The target is a DUF3558 domain-containing protein from Betaproteobacteria. Its binding site is a set of β-strands bordered by loops and helices, where small hydrophobic patches sit among polar side chains and several lysines.

The target sequence is: MRMTIPLFIAAVFAAPSLWAQDAFDACEVFTQADAEAALGTTAAPEPVNPKVKRNPKAPIPTCKYDGFKDGKTVAAIVTFKSGKAESEVQKAFDEHRLAVQTKPMLISGAEAFWSGKTGQMNLRKGKTWIQLSVGVEKVTDRDPDQAKKLAMILERKIQ

The starting design is a 93-residue minibinder: GRFVENEEEAAAFLRELVREVREELGELPLEFALEVPAAEARAALGIDEDDDDENHYFAVFDDEEGDEFFAEIFLDEDEEEALVVPTLLGPAQ

Structure prediction before any mutation:
Amino acid sequence: MRMTIPLFIAAVFAAPSLWAQDAFDACEVFTQADAEAALGTTAAPEPVNPKVKRNPKAPIPTCKYDGFKDGKTVAAIVTFKSGKAESEVQKAFDEHRLAVQTKPMLISGAEAFWSGKTGQMNLRKGKTWIQLSVGVEKVTDRDPDQAKKLAMILERKIQ
Amino acid sequence: GRFVENEEEAAAFLRELVREVREELGELPLEFALEVPAAEARAALGIDEDDDDENHYFAVFDDEEGDEFFAEIFLDEDEEEALVVPTLLGPAQ
């Protein structure tokens, strides 16, 4: 049986080399204290890929902290989708916004939007694009204000 | 969110999605989004709906053309379709 995929393409077509960002440890930028401030509770680092103990050359740097609040597991996860060319990052960011944005967000010094479809805040400053997943595990139950708090913290750390 | 770790069945599912996008478009965007039946995604990822309320998964896989991908999969128990968002990382090593 041939699967018919209802294809909705929400991505900017760009050369693959433009996403070959320099490797770095996302947890050096997004710290445990940052996660705790956004979540409003204590949190501890958790592996995003349990088979990769440490990868300073990870192709998509990601950092995760888990906590527990009001009887529920909560987490803060930040993914860096940065590139070498600002214009291409901006183009990809804008196409993603058109595809998934459910709420515009005002964050000084950066472009930002929230998606209820993905439960993520998206933030771009120059050639740095980060995606923030903050809150309870169920995507549609997340509070965008928690993600906004973290985005405001991280905006000052990325330039 | 948590990693679904290149399990054979998840990788096969994601490879098929990438293959179909290549067939339809002729060339592959750097990042793209697909809506697929949630039941198929849950089956491919090995998710038992009774034992897991996680709605956000990560995967890394290679496709038939030798390209590496980072995929995010968003599942919601109230939605009939899952959202799958692969990002092309470049040629696999």

Every structure and binding outcome here comes from a computational prediction, and none has been measured in the lab.

What does p.Glu5Asp/p.Glu24Tyr/p.Phe74Tyr do to the starting design? Predicted affinity falls. Binder Phe74, on the third strand, rests against target Thr118 and Gln120, while the two glutamates have no stable contact. Tyrosine adds a hydroxyl that may be awkward to accommodate there, but the mutant cannot be placed reliably on the target, and any of the three edits could be responsible.

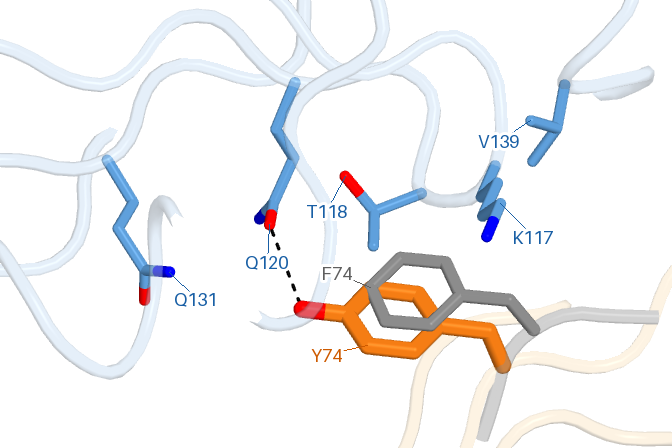
Close-up of p.Phe74Tyr, with the old side chain in gray, the new one in orange and target residues, including Thr118 and Gln120, in blue. Dashes in these pictures mark polar contacts in a single prediction; some don't hold up in repeat predictions, and the text doesn't count them.

How does p.Phe74His/p.Thr87Asp fare? It scores below the starting design, which remains the current lead. Histidine offers target Thr118 and Gln120 a smaller, more polar ring. Binder Thr87, on the fourth strand, only grazes target Lys81, and although aspartate could in principle pair with that lysine, no dependable binding mode emerges.

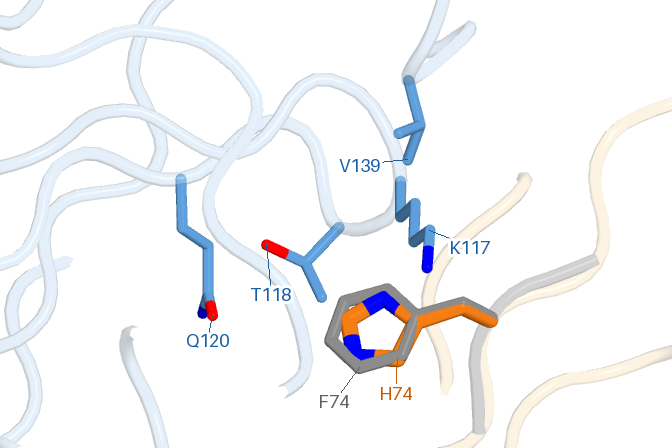
The p.Phe74His edit, laid onto the earlier pose, beside target Lys117, Thr118, Gln120 and Val139.

What about p.Arg2Glu/p.Leu17Phe? The predicted effect is negative. Binder Arg2 brushes target Val48 and Lys64, and binder Leu17, in the first helix, has no lasting partner on the target. With the mutant's position uncertain, the charge reversal cannot be separated from the added bulk in the helix.

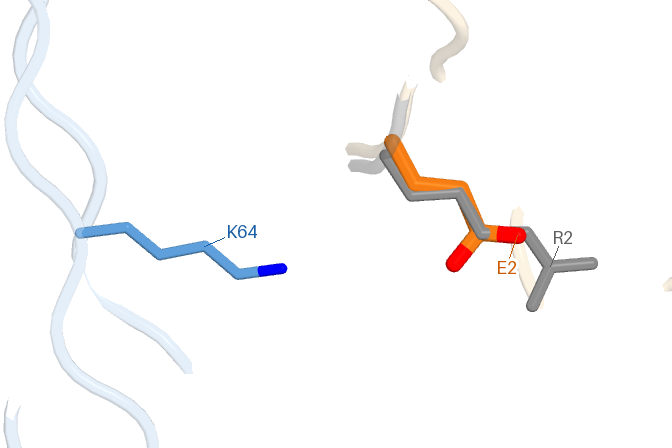
The p.Arg2Glu edit beside target Lys64.

Where does p.Phe3Leu/p.Leu34Phe/p.Leu88Met land? It scores below the current lead. Binder Phe3 lightly touches target Asn49, binder Leu88 skims target Trp19, and binder Leu34, on the first strand, makes no regular contact. All three stay hydrophobic, so altered shape may be the problem, though the modelled complex is too uncertain to say.

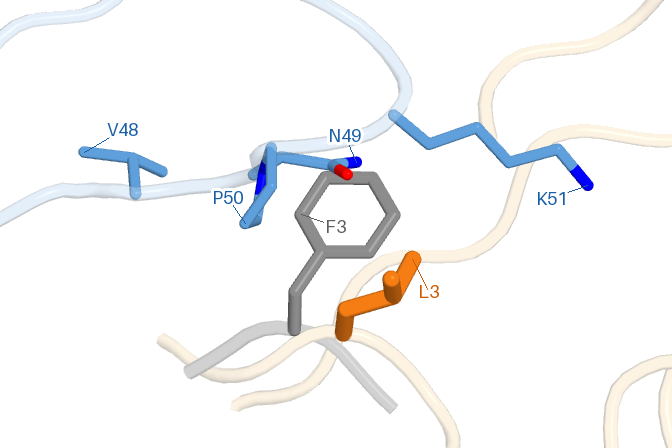
The p.Phe3Leu edit with target Val48, Asn49, Pro50 and Lys51.

What happens with p.Leu25Glu/p.Leu30Pro/p.Glu77Pro? Predicted affinity drops, and the binder finds no convincing placement. In the current lead, binder Leu30 leans on target Trp19 and binder Glu77 just reaches target Lys138. Prolines restrict the backbone of both loops, while the edit at Leu25 adds charge at a helix position with no consistent target contact. Either kind of change could unsettle the binder.

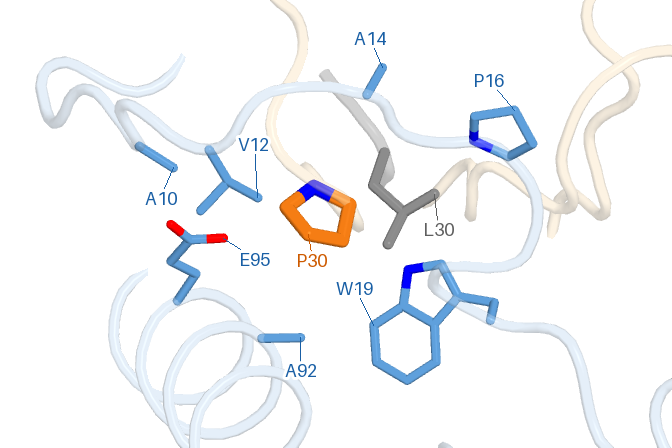
The p.Leu30Pro edit with target residues including Pro16, Trp19, Ala92 and Glu95.

How does p.Phe3Leu/p.Glu5Ala/p.Leu83Phe compare? Its predicted effect is negative. Binder Phe3 and Leu83 only skim target Asn49 and Thr118 respectively, and binder Glu5 has no stable partner. A ring at position 83 might crowd the fourth strand, but there is no trustworthy complex to check this against.

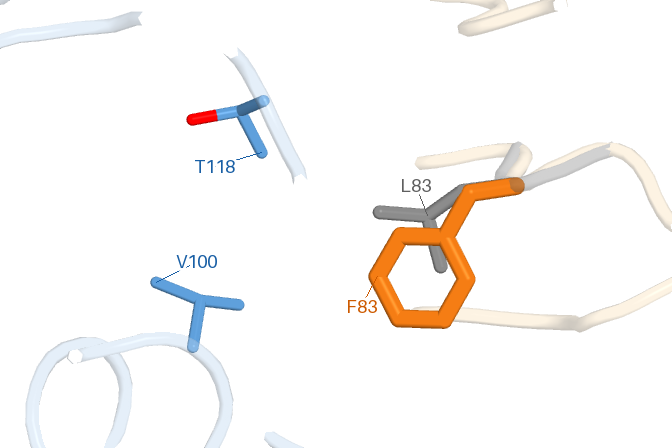
The p.Leu83Phe edit, overlaid on the earlier pose, near target Val100 and Thr118.

What does p.Phe3Met do on its own? Predicted affinity falls, and the binding mode becomes unclear. This isolates a position in the binder's opening loop that matters despite its faint contact with target Asn49. Methionine is hydrophobic but flexible and has no ring. Together with the two mutants carrying leucine here, it suggests a preference for an aromatic side chain.

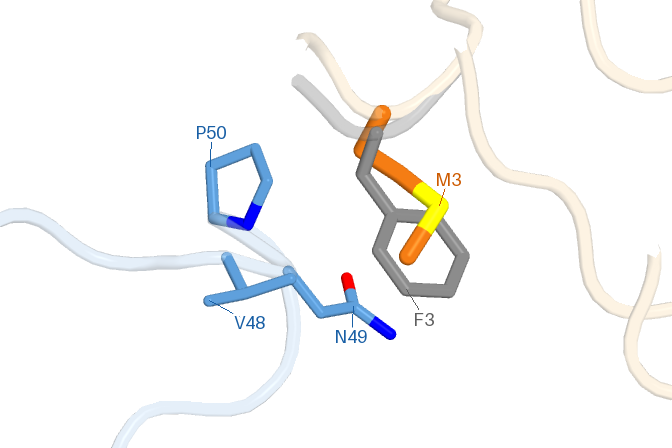
The p.Phe3Met edit, laid onto the earlier pose, with target Val48, Asn49 and Pro50.

And p.Glu27Gly? This mutant scores below the current lead, with no well-defined position on the target. Binder Glu27 has no persistent target contact, so the interface does not explain the result. Glycine may loosen the loop that leads into binder Leu30 and Glu31.

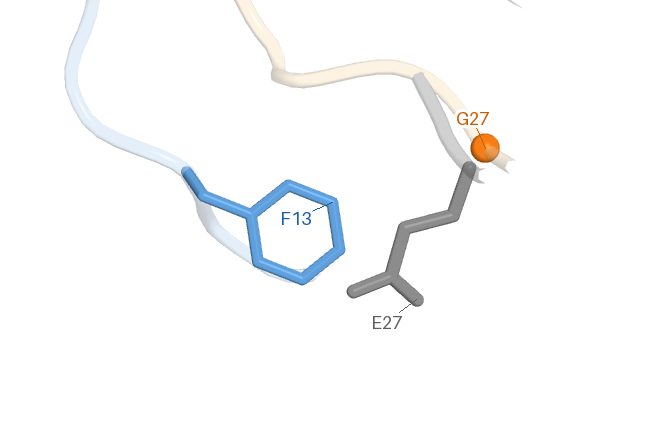
The p.Glu27Gly edit, overlaid on the earlier pose, with target Phe13.

What comes of p.Glu72Ala/p.Leu88Phe? The predicted effect is negative. Binder Glu72, on the third strand, hydrogen-bonds to target Gln120, which an alanine side chain cannot do. That loss is a plausible cause, although the mutant's placement is unreliable and the bulkier residue at binder position 88, originally near target Trp19, could also contribute.

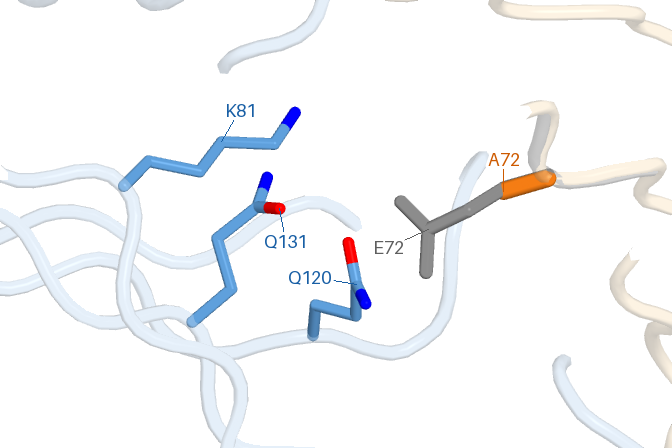
The p.Glu72Ala edit, laid onto the earlier pose, among target Lys81, Gln120 and Gln131.

How does the design respond to p.Glu31Met/p.His56Tyr/p.Phe70Leu? Predicted affinity falls, and no clear complex emerges. Binder Glu31 forms a salt bridge with target Lys81 and a hydrogen bond with target His96, and methionine lacks the carboxylate behind both. Binder Phe70 gives up the ring that lies against target Ile60 and Thr79, while binder His56, loosely touching target Val139 and its neighbours, grows larger. Each is a possible cost.

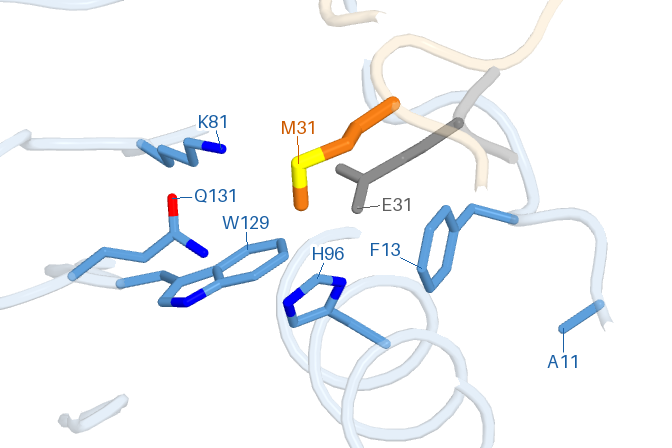
The p.Glu31Met edit with target residues including Lys81, His96, Trp129 and Gln131.

What about p.Phe3Trp/p.Ala33Val/p.Val60Phe? Predicted affinity rises, and this mutant becomes the current lead. Where binder Phe3 only grazed target Asn49, Trp3 lies against target Val52, Arg54 and Thr62. Two previously idle strand positions join in: binder Val33 meets target Ala99, and binder Phe60 meets target Arg54, Asn55 and Ala58.

The binder also shifts, settling its His56 against target Val139. Larger hydrophobic side chains probably span gaps that the smaller ones left open, with flat rings well suited to lying along an arginine, but no single edit can take the credit.

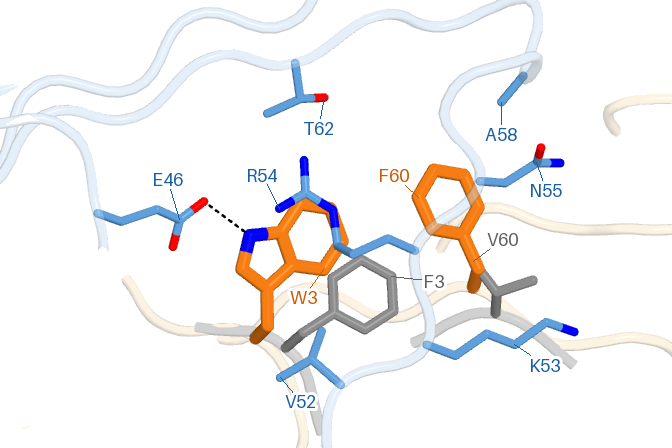
The p.Phe3Trp and p.Val60Phe edits with target residues including Val52, Arg54, Asn55, Ala58 and Thr62.

Where does p.Leu25Gln/p.Asn55Ser land? It scores above the current lead, so both edits are kept. Binder Asn55 pressed against target Lys138 and Val139 and hydrogen-bonded to the Val139 backbone. Ser55 gives up that packing but bonds to the backbone of both Glu137 and Val139, suggesting that a short polar side chain fits this target loop well.

Elsewhere, binder Glu72 and Asp78 gain salt bridges with target Lys81 and Lys138 respectively, binder Glu31 reaches target Trp129, and binder His56 loses its packing with target Val139. Binder position 25 has no stable target contact before or after, though an indirect contribution is possible.

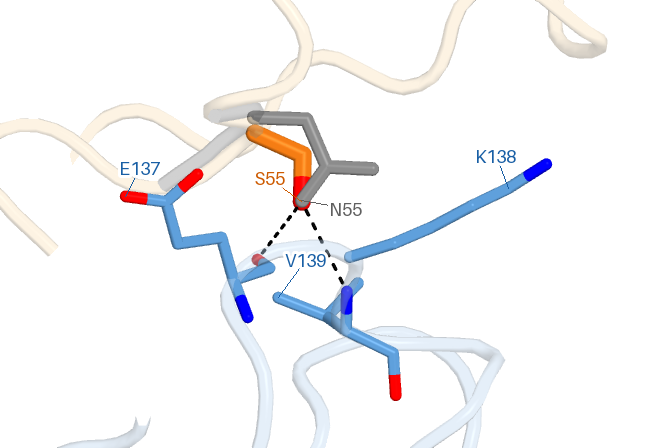
The p.Asn55Ser edit beside target Glu137, Lys138 and Val139.

What does p.Gly90Arg do? The predicted effect is positive, and the edit is carried forward. Glycine in the binder's tail made no lasting contact, whereas arginine forms a salt bridge with target Glu88 and lies along target Lys84, despite their shared positive charge.

The binder moves again, bringing its Leu30 against target Ser82, Gly83 and Glu88. Binder Phe60 and Phe70 lose touch with target Ile60, and the bridge from binder Asp78 to target Lys138 breaks. The new hold around Glu88 appears to outweigh these losses.

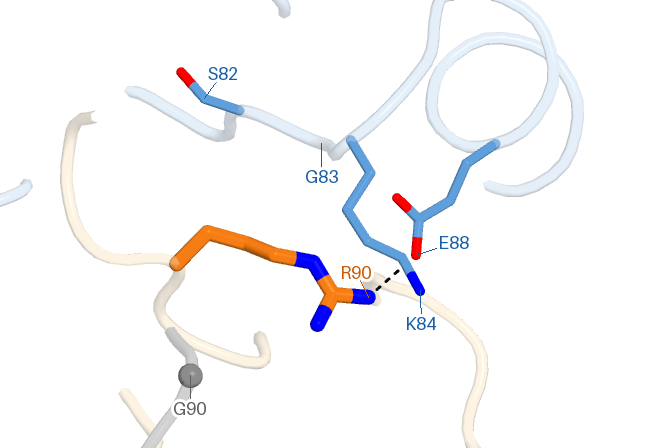
The p.Gly90Arg edit, with the old binder laid onto the new pose, beside target Ser82, Gly83, Lys84 and Glu88.

How does p.Trp3Phe/p.Ser55Asp/p.Phe60Thr fare? Predicted affinity falls, and the edits are dropped. Binder Trp3 by now rests on target Asn49, and phenylalanine touches both Asn49 and Pro50. Binder Asp55 gains a salt bridge with target Lys138 and keeps the backbone bond to Val139, but loses the one to Glu137. Binder Thr60 meets target Asn49, whereas Phe60 covered target Arg54 and Pro61.

As the binder shifts, it gains contacts with target Val48 and Trp19, among others, but its Leu30 leaves target Ser82 and Gly83. Reduced aromatic surface may be the cost, or another acid near target Glu137. New contacts alone evidently do not guarantee a better prediction.

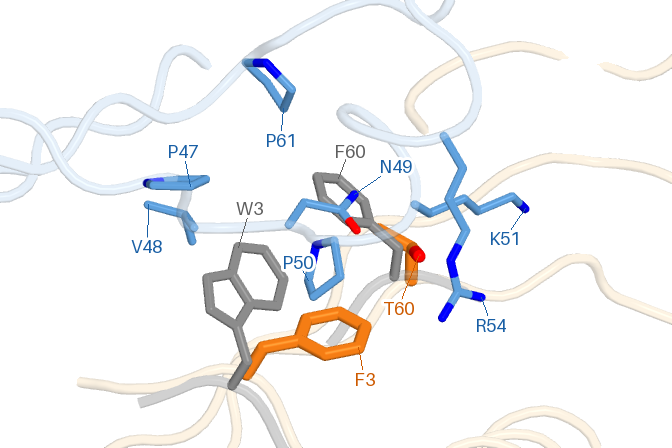
The p.Trp3Phe and p.Phe60Thr edits with target residues including Asn49, Pro50, Arg54 and Pro61.

What happens with p.Glu64Asp? Predicted affinity is essentially unchanged, and the current lead stays. This binder loop residue keeps its charge and has no stable target contact in either form, so shortening it probably changes little.

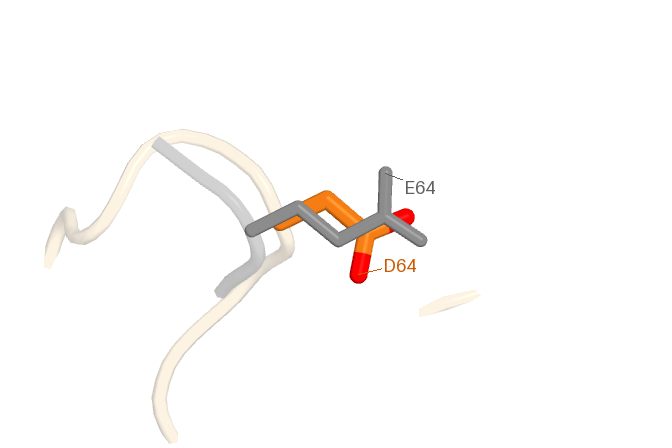
The p.Glu64Asp edit, with no target residue close enough to be drawn.

The best design overall carries p.Phe3Trp/p.Leu25Gln/p.Ala33Val/p.Asn55Ser/p.Val60Phe/p.Gly90Arg. It scores far above the starting design, and its interface is predicted with confidence.

Its sequence is: GRWVENEEEAAAFLRELVREVREEQGELPLEFVLEVPAAEARAALGIDEDDDDESHYFAFFDDEEGDEFFAEIFLDEDEEEALVVPTLLRPAQ

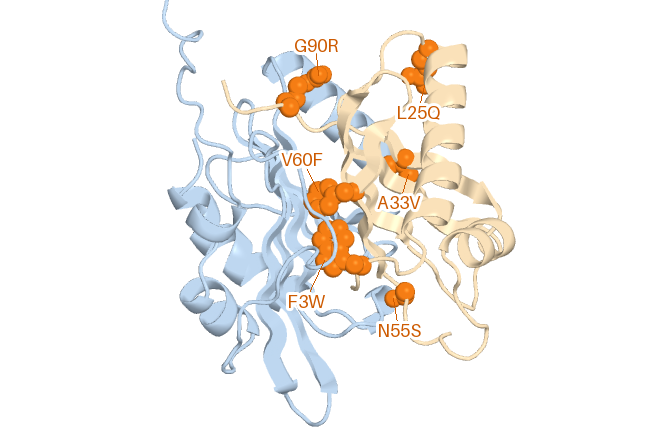
The whole final complex, with the target in pale blue, the binder in pale orange and side chains that differ from the start as orange spheres.

For this target, the predictions favor a binder with an aromatic face at its centre: binder Phe58 on target Ile77, Phe70 on target Pro61, Thr62 and Thr79, and Phe74 on target Thr118 and Gln120. As a group, large rings at binder positions 3 and 60 and a valine at 33 extend that surface to the target's loop around Asn49 and Arg54 and its helix at Ala99.

Around this centre, they favor matched polar partners. Binder Glu31 supplies an acid for target Lys81 and His96, and binder Glu72 a hydrogen bond for target Gln120. A small serine at binder position 55 bonds to the target backbone at Glu137 and Val139, while a long, basic arginine at 90 reaches target Glu88, with binder Leu30 packed nearby.

The predictions argue against methionine at binder position 3 and glycine at 27, each tested alone. With less certainty, because those edits came in combinations, they also discourage removing the acids at 31 and 72, putting prolines at 30 and 77, making the ring at 74 more polar, and trading the rings at 3, 60 and 70 for smaller side chains.